# Design review: an antibody Fv against a DUF960 domain-containing protein

This site on a DUF960 domain-containing protein mixes aromatic rings and methionines with charges of both signs. A binder has to cover the nonpolar patches while leaving each charge either a partner or access to water.

Target sequence: MDRKMFSGNRYMTKGIQTFLRPDLQILLWDLIDGLDVEKDYLQVFKLEMKEEDLKLTHQQENPDYSVSYTVKVDHPSIHQEEKIFVIDDGDYATMMFASEY

Starting Fv: VH: QVQLVQSGAEVKKPGASVKVSCKASGYTFTKYDINWMRQAPGQGLEWMGWILPNYNYATYADKFQGRVTFTLDTSISTAYMELSRLRSDDTAVYYCARDSIRPHLEYANYWGQGTLVTVSS VL: DVVMTQSPLSLPVTLGQPASISCRSSQSLEQEGWPILLHWYLQKPGQSPQLLIYLVSKRASGVPDRFSGSGSGTDFTLKISRVEAEDVGVYYCMQELNGLGTFGQGTKLEIK

Predicted starting complex, target first:
Amino acid sequence: MDRKMFSGNRYMTKGIQTFLRPDLQILLWDLIDGLDVEKDYLQVFKLEMKEEDLKLTHQQENPDYSVSYTVKVDHPSIHQEEKIFVIDDGDYATMMFASEY
Amino acid sequence: QVQLVQSGAEVKKPGASVKVSCKASGYTFTKYDINWMRQAPGQGLEWMGWILPNYNYATYADKFQGRVTFTLDTSISTAYMELSRLRSDDTAVYYCARDSIRPHLEYANYWGQGTLVTVSS
Amino acid sequence: DVVMTQSPLSLPVTLGQPASISCRSSQSLEQEGWPILLHWYLQKPGQSPQLLIYLVSKRASGVPDRFSGSGSGTDFTLKISRVEAEDVGVYYCMQELNGLGTFGQGTKLEIK
Repeated sequence: MDRKMFSGNRYMTKGIQTFLRPDLQILLWDLIDGLDVEKDYLQVFKLEMKEEDLKLTHQQENPDYSVSYTVKVDHPSIHQEEKIFVIDDGDYATMMFASEY
Repeated sequence: QVQLVQSGAEVKKPGASVKVSCKASGYTFTKYDINWMRQAPGQGLEWMGWILPNYNYATYADKFQGRVTFTLDTSISTAYMELSRLRSDDTAVYYCARDSIRPHLEYANYWGQGTLVTVSS
Repeated sequence: DVVMTQSPLSLPVTLGQPASISCRSSQSLEQEGWPILLHWYLQKPGQSPQLLIYLVSKRASGVPDRFSGSGSGTDFTLKISRVEAEDVGVYYCMQELNGLGTFGQGTKLEIK
């Protein structure tokens, strides 16, 4: 029986709770849910502030996938650059900054 | 093995400040938070706040906002709690504890031995 | 602030008998993105507190299976199926809703 990736409870770290806006948290989950390719257990997001816009790159390794988005933000939401992992562990998945891994 | 070793007991006068140290070993200091608690003689535990060493970011309980400061020296894996404008009712044992930033994945909680701070005139 | 109310505050128990400690929160401890952050600590005489139960029902390493936790919403319970002499001390519940902690008042367990 094939396991569906990211079907369990969705949790975060204290860093994500403290420093990532809830609307960006929701966006990252929506991007994972919207994948039309097979989902890898590790989802990678690179967030870069570009003046008044946020550049967001969603990546996974297997199958290889990389898509970039420009997101309009009304105020600075992160430092210059952040990397975020979302990791499926079966019964739950966790959103965390790469530095928390 | 994980250890949190706190500085020794202190006697202070009202109006002074105290700075308690908490030296961590046996784990990667920046991967866990440090919580601070206190316990007045014969009383229950009271949460004072936490600090995220990776971000040098602290949250304080409302009761202590404006009087307590959490700081770090990551080069020696040490956290500090400084409480200012001491009053006699600040007499307590002060504890640091390592806690998890992702409790559903890993939850191993370790406490320091406690530091008695006595405030008397 | 979330207020945690324990009952009873004093719990004399005969060796070998069960014990039960209640903890109530002033608001639901459920929050999106986290399991229920409700924990139980034991402070034995003269010692620092030690973790017994985390996330409502999970036993910390080295904790005997005679200790169990349960609950949801605002109501939580710690049970000891058979009290032993080493269980003497003060039991605290603790919550971390929205990253802000509070302890219950403590329940002193004594052998009578």

All structures here, and every gain, loss or neutral effect, are computed estimates rather than measurements. Numbering is sequential along each chain, not by an antibody scheme. Each variant is compared with its parent, the best design so far.

## CDR-L1 and the base of CDR-H3

Replacing light-chain glycine 33 with asparagine and tryptophan 34 with phenylalanine shifts predicted binding unfavorably. Phe34 keeps the tryptophan's packing partners, but position 33 trades a backbone hydrogen bond with target Met12 for a bond to the backbone of target Arg10. Either replacement could be responsible.

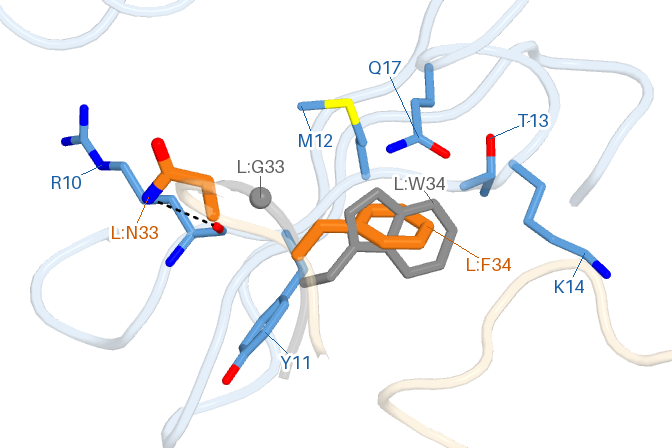
Light-chain glycine 33 to asparagine and tryptophan 34 to phenylalanine, with old side chains gray, new ones orange, and target residues, including Arg10 and Met12, blue. Only one of the repeated predictions is pictured each time, with dashes for its possible hydrogen bonds; only those that persist from model to model count as bonds in the text.

As for heavy-chain aspartate 99 to tyrosine, the Fv is predicted to bind worse. Neither side chain holds a steady target contact, so the cost may be indirect: heavy-chain Tyr55 loses its contact with target Gly15, and heavy-chain Leu105 with target Thr94.

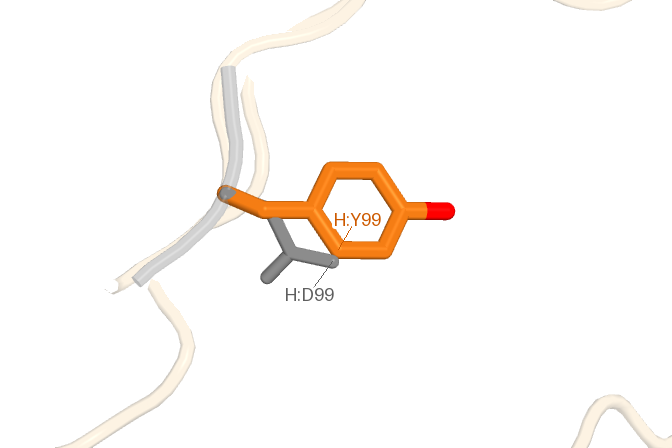
Heavy-chain aspartate 99 to tyrosine, with no target residue near enough to draw.

Light-chain proline 35 to alanine helps computed binding, and this variant becomes the parent. Proline rests against target Tyr11, whereas alanine forms a backbone hydrogen bond with target Arg10, plausibly because it has the amide hydrogen that proline lacks. The pose shifts, and target Lys14 gains packing from heavy-chain Trp50 and a salt bridge from heavy-chain Asp99.

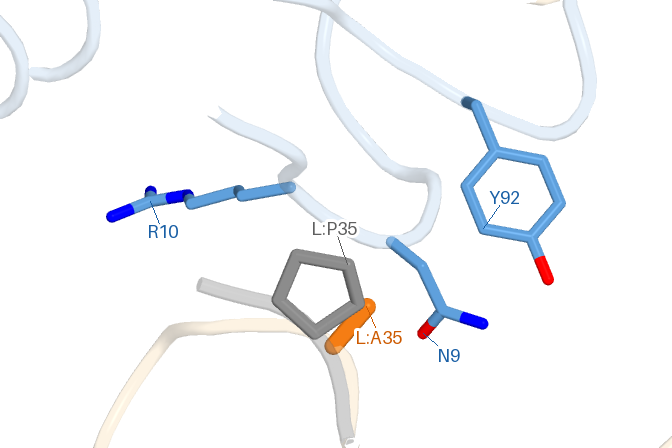
Light-chain proline 35 to alanine near target Asn9, Arg10 and Tyr92, with the old binder laid onto the new pose.

## CDR-H2 and CDR-H1

Together, heavy-chain tyrosine 55 to isoleucine and tyrosine 57 to phenylalanine make modelled binding far worse. In the parent both rings lie against target Phe19, and Tyr57 also meets target Thr18. The variant has no reliable pose, so disruption of this aromatic cluster is only an inference.

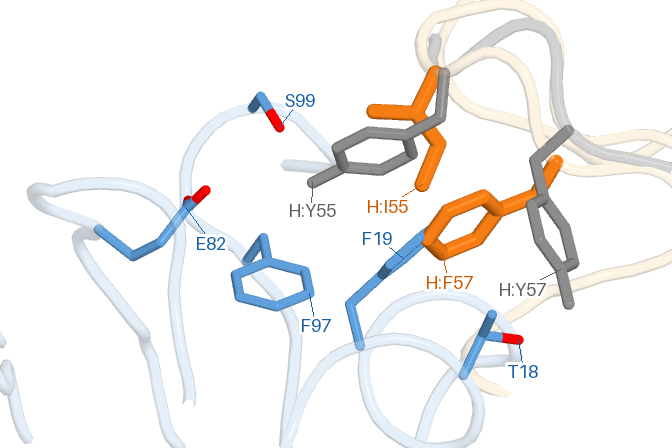
Heavy-chain tyrosine 55 to isoleucine and tyrosine 57 to phenylalanine, laid onto the parent's pose near target Thr18 and Phe19.

Two replacements are made in CDR-H1: heavy-chain lysine 31 to tryptophan and aspartate 33 to glutamine. The predicted outcome is a steep decline. Trp31 gives up the lysine's contacts with target Glu100 and Tyr101, and neutral Gln33 cannot keep the salt bridge to target Lys14. In the shifted pose, heavy-chain Asp99 loses its bridge too, probably leaving that lysine poorly compensated.

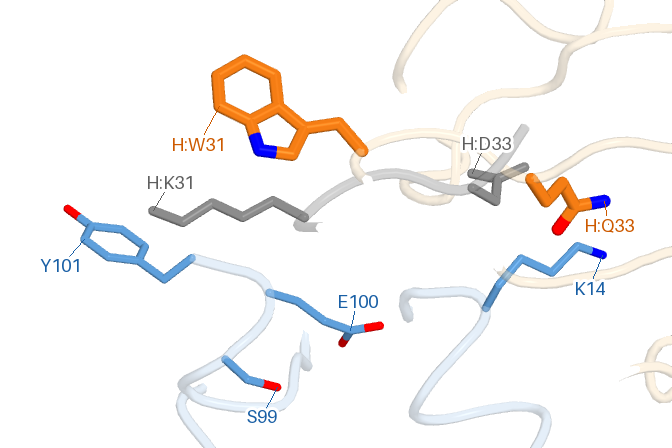
Heavy-chain lysine 31 to tryptophan and aspartate 33 to glutamine, with target Lys14, Ser99, Glu100 and Tyr101.

## The light-chain loops and heavy-chain positions 52 and 101

Placed in the parent, light-chain glycine 33 to glutamine and glycine 99 to glutamine lower predicted binding. Both glycines only graze the target, while Gln33 hydrogen-bonds to target Arg10 and Gln99 to target Gln17 and Thr18. Light-chain Leu55, however, comes off target Tyr92. The new polar bonds may not repay the cost of ordering and desolvating two flexible side chains.

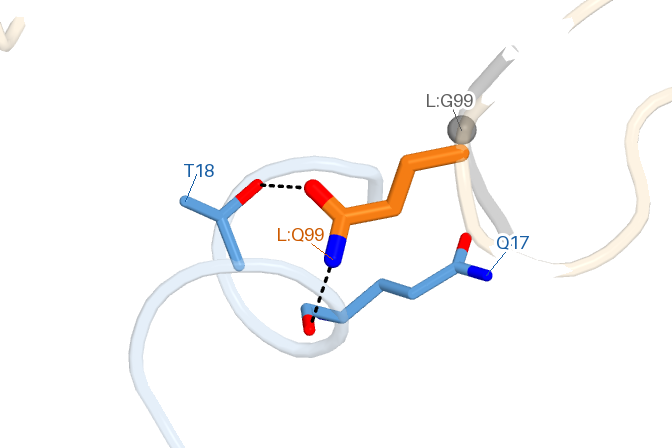
Light-chain glycine 99 to glutamine, with target Gln17 and Thr18.

With heavy-chain leucine 52 to tyrosine and light-chain leucine 55 to phenylalanine, the Fv is expected to bind far worse. Phe55 keeps the same partners, but Tyr52 leaves target Lys14 for Gly15, Phe19 and Glu100. The pose moves and the heavy-chain Asp99 salt bridge disappears, suggesting a disturbed fit around the target lysine.

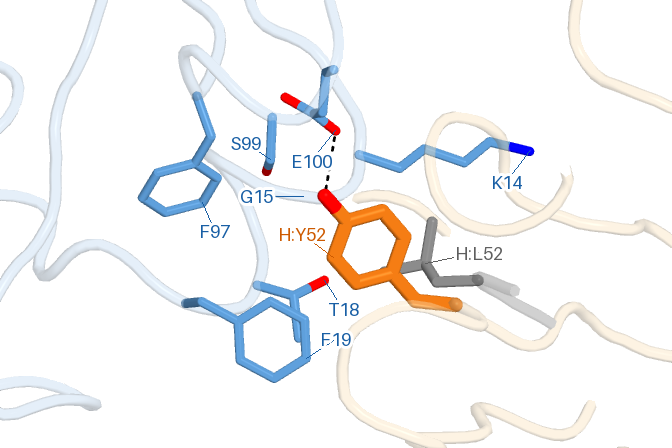
Heavy-chain leucine 52 to tyrosine, with target Lys14, Gly15, Phe19 and Glu100.

Evaluated alone, light-chain leucine 55 to tryptophan neither helps nor hurts predicted binding, and leucine stays. Both side chains contact target Tyr11 and Tyr92. This tolerance of a large ring hints that heavy-chain Tyr52 is the costlier part of the previous pair.

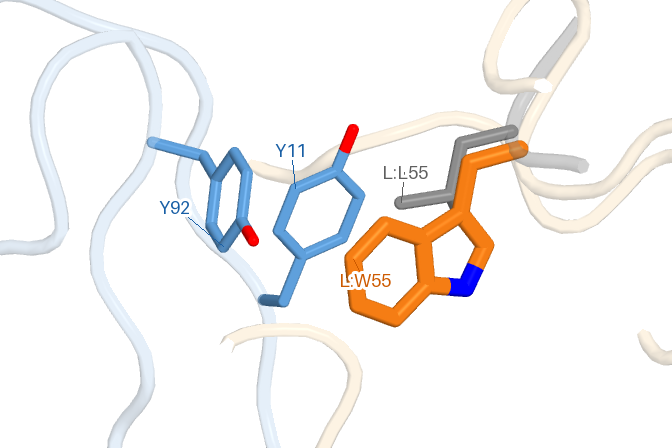
Light-chain leucine 55 to tryptophan, with target Tyr11 and Tyr92.

Heavy-chain isoleucine 101 to methionine with light-chain lysine 58 to histidine leaves computed binding about the same, and neither is kept. Met101 adds packing against target Tyr92, which light-chain positions 55 and 58 give up. His58 swaps a salt bridge with target Asp91 for a hydrogen bond to target Asn9. Gains and losses may cancel.

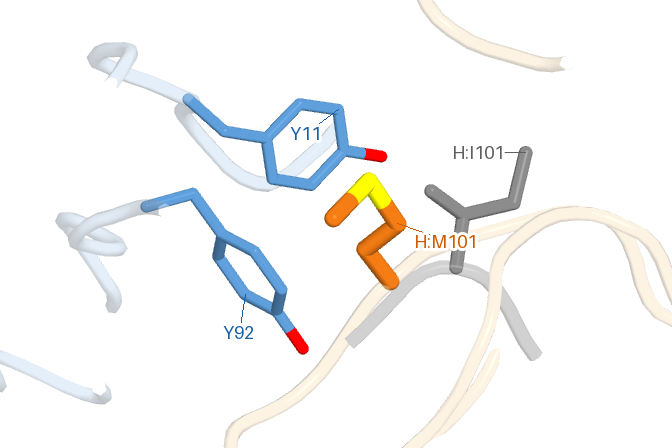
Heavy-chain isoleucine 101 to methionine, with target Tyr11 and Tyr92.

The next variant combines heavy-chain isoleucine 101 to phenylalanine with light-chain tryptophan 34 to phenylalanine. The prediction is an improvement, and both carry forward. Phe101 stays against target Tyr11, while Phe34 keeps only target Arg10 and Met12 among the tryptophan's partners. The benefit may lie nearby, where light-chain Gly33 gains a backbone bond with target Arg10 and heavy-chain Pro103 reaches target Asp89.

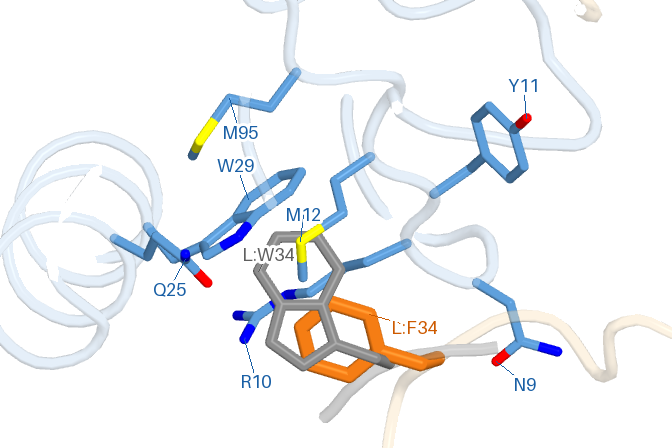
Light-chain tryptophan 34 to phenylalanine, with target Arg10, Tyr11, Met12, Trp29 and Met95.

## CDR-H2 beside target Phe19

Heavy-chain leucine 52 to histidine and tyrosine 55 to threonine sharply reduce predicted binding. As the pose shifts, His52 leaves target Lys14 for Glu100, and Thr55 leaves target Phe19 and Phe97 for Ser99 and Glu100. These more polar residues appear to substitute poorly for the parent's hydrophobic packing.

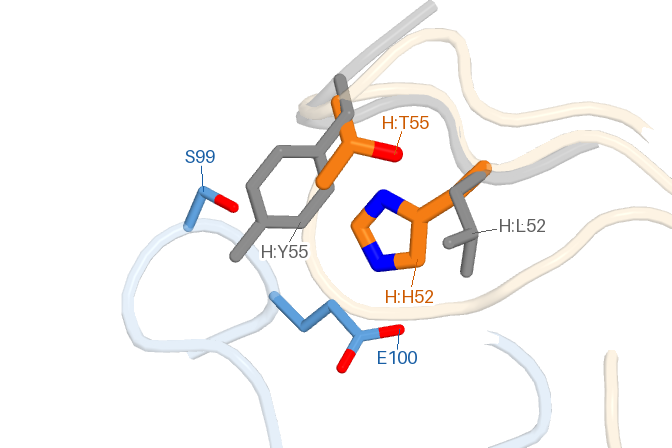
Heavy-chain leucine 52 to histidine and tyrosine 55 to threonine near target Ser99 and Glu100, with the old binder laid onto the new pose.

As for heavy-chain tyrosine 57 to lysine, modelled binding ends up far worse. No dependable pose emerges, but a flexible, charged side chain probably cannot replace the ring that covers target Thr18 and Phe19.

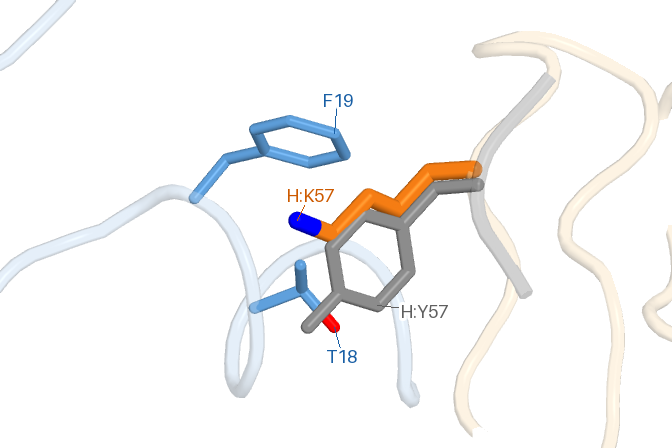
Heavy-chain tyrosine 57 to lysine, with target Thr18 and Phe19.

## CDR-H3 and the surrounding loops

On its own, heavy-chain phenylalanine 101 to valine hurts predicted binding. Valine only brushes target Tyr11, which the ring packs against, so it seems too short. The return of the salt bridge from heavy-chain Asp99 to target Lys14, absent in this parent, does not make up the difference.

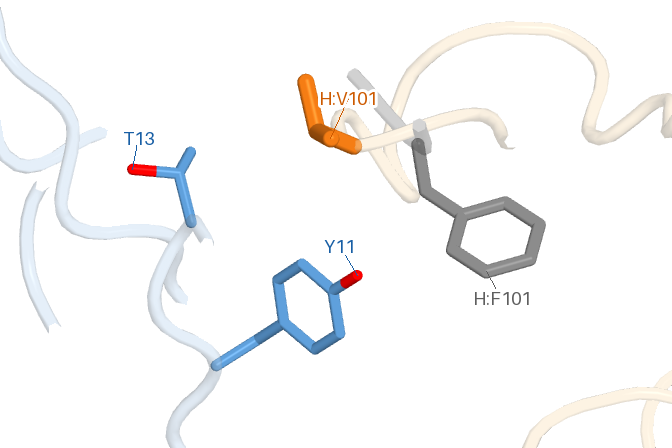
Heavy-chain phenylalanine 101 to valine, with target Tyr11 and Thr13.

Heavy-chain tyrosine 55 to valine and light-chain lysine 58 to arginine make expected binding far worse. Arg58 preserves the lysine's contacts with target Asp91 and Tyr92, whereas Val55 keeps target Phe19 but loses Phe97. The missing ring is the likelier cause, though it is not tested alone.

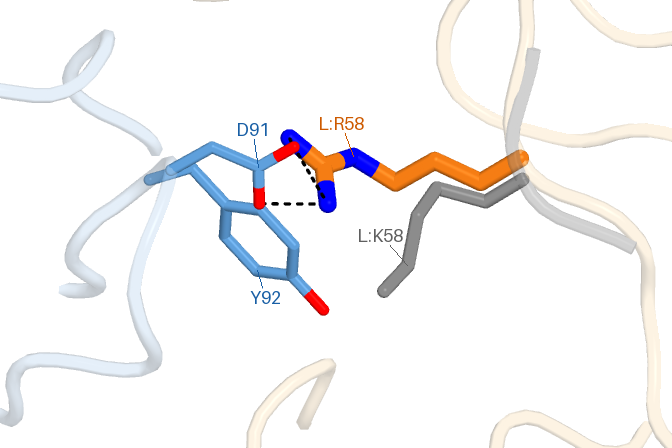
Light-chain lysine 58 to arginine, with target Asp91 and Tyr92.

Another variant pairs heavy-chain proline 103 to asparagine with light-chain glycine 33 to lysine. The computed result is a decline. Asn103 loses the proline's packing against target Asp89, Thr94 and Met96. Lys33 forms salt bridges with target Asp30 and Asp33 but forfeits the backbone bond to target Arg10. The new charge pairs apparently do not offset these losses.

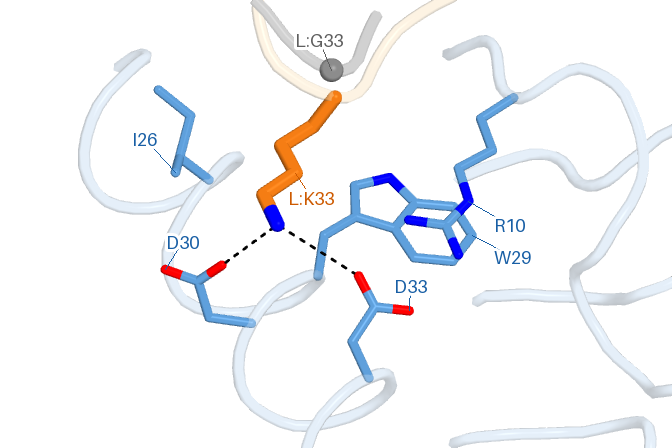
Light-chain glycine 33 to lysine near target Arg10, Trp29, Asp30 and Asp33, with the old binder laid onto the new pose.

Introduced together, heavy-chain phenylalanine 101 to lysine and light-chain glycine 99 to leucine shift predicted binding favorably, and both are kept. Lys101 leaves target Tyr11 to form a salt bridge with target Glu100. Leu99 lies against target Lys14 and Gln17, where glycine offers almost no contact, and heavy-chain Asp99 again pairs with that lysine. Charge matching and added packing may both contribute.

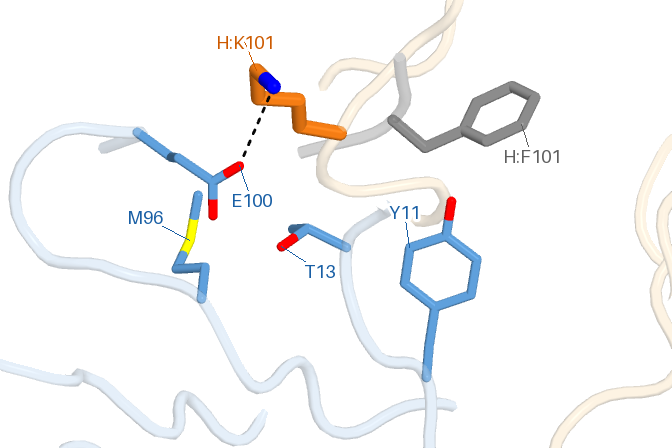
Heavy-chain phenylalanine 101 to lysine, with target Tyr11, Thr13, Met96 and Glu100.

With heavy-chain leucine 52 to arginine and asparagine 54 to glycine, predicted binding ends up far worse. In the parent, Leu52 sits against target Lys14, while Asn54 only skims target Ser99 and Glu100. Arginine might repel the lysine and glycine might loosen the loop, but there is no trustworthy pose to show either.

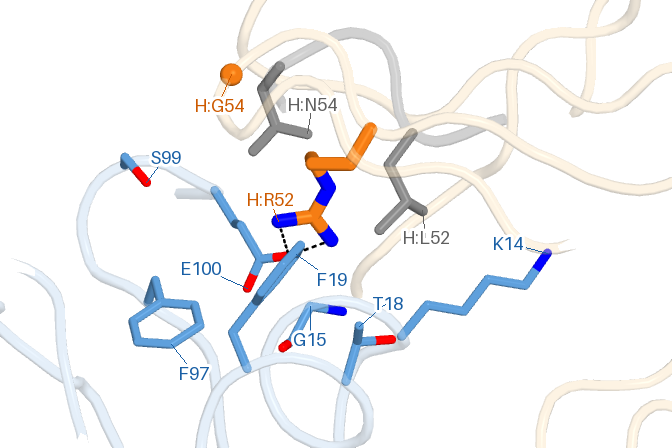
Heavy-chain leucine 52 to arginine and asparagine 54 to glycine, with target Lys14, Phe19, Ser99 and Glu100.

## The interface as a whole

The best design carries heavy-chain Lys101 and light-chain Phe34, Ala35 and Leu99. It is predicted to bind far better than the starting Fv, with moderate confidence in the modelled interface.

Final Fv: VH: QVQLVQSGAEVKKPGASVKVSCKASGYTFTKYDINWMRQAPGQGLEWMGWILPNYNYATYADKFQGRVTFTLDTSISTAYMELSRLRSDDTAVYYCARDSKRPHLEYANYWGQGTLVTVSS VL: DVVMTQSPLSLPVTLGQPASISCRSSQSLEQEGFAILLHWYLQKPGQSPQLLIYLVSKRASGVPDRFSGSGSGTDFTLKISRVEAEDVGVYYCMQELNLLGTFGQGTKLEIK

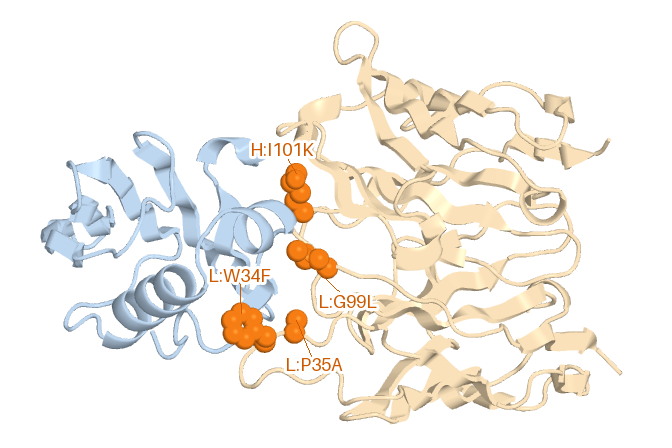
The final complex, with the target pale blue, the binder pale orange, and side chains that differ from the start as orange spheres.

The predictions favor surrounding target Lys14 with acids (heavy-chain Asp33 and Asp99, light-chain Glu96) and nonpolar side chains (heavy-chain Trp50 and Leu52, light-chain Leu99). They also favor tyrosines at heavy-chain 55 and 57 over target Phe19, and small residues at light-chain 33 and 35 whose backbones can bond with target Arg10. Heavy-chain 101 appears to need reach, either to target Tyr11 or, as lysine, to target Glu100. Light-chain 55, beside target Tyr92, accepts leucine or tryptophan.

The same predictions argue against removing the acids around target Lys14, replacing the CDR-H2 tyrosines, or enlarging light-chain Gly33 for extra polar contacts. Bulky or polar residues at heavy-chain 52 also fare poorly. Most of these cautions rest on paired replacements; those for heavy-chain Tyr57 and Asp99, and against valine at heavy-chain 101, have support from single ones.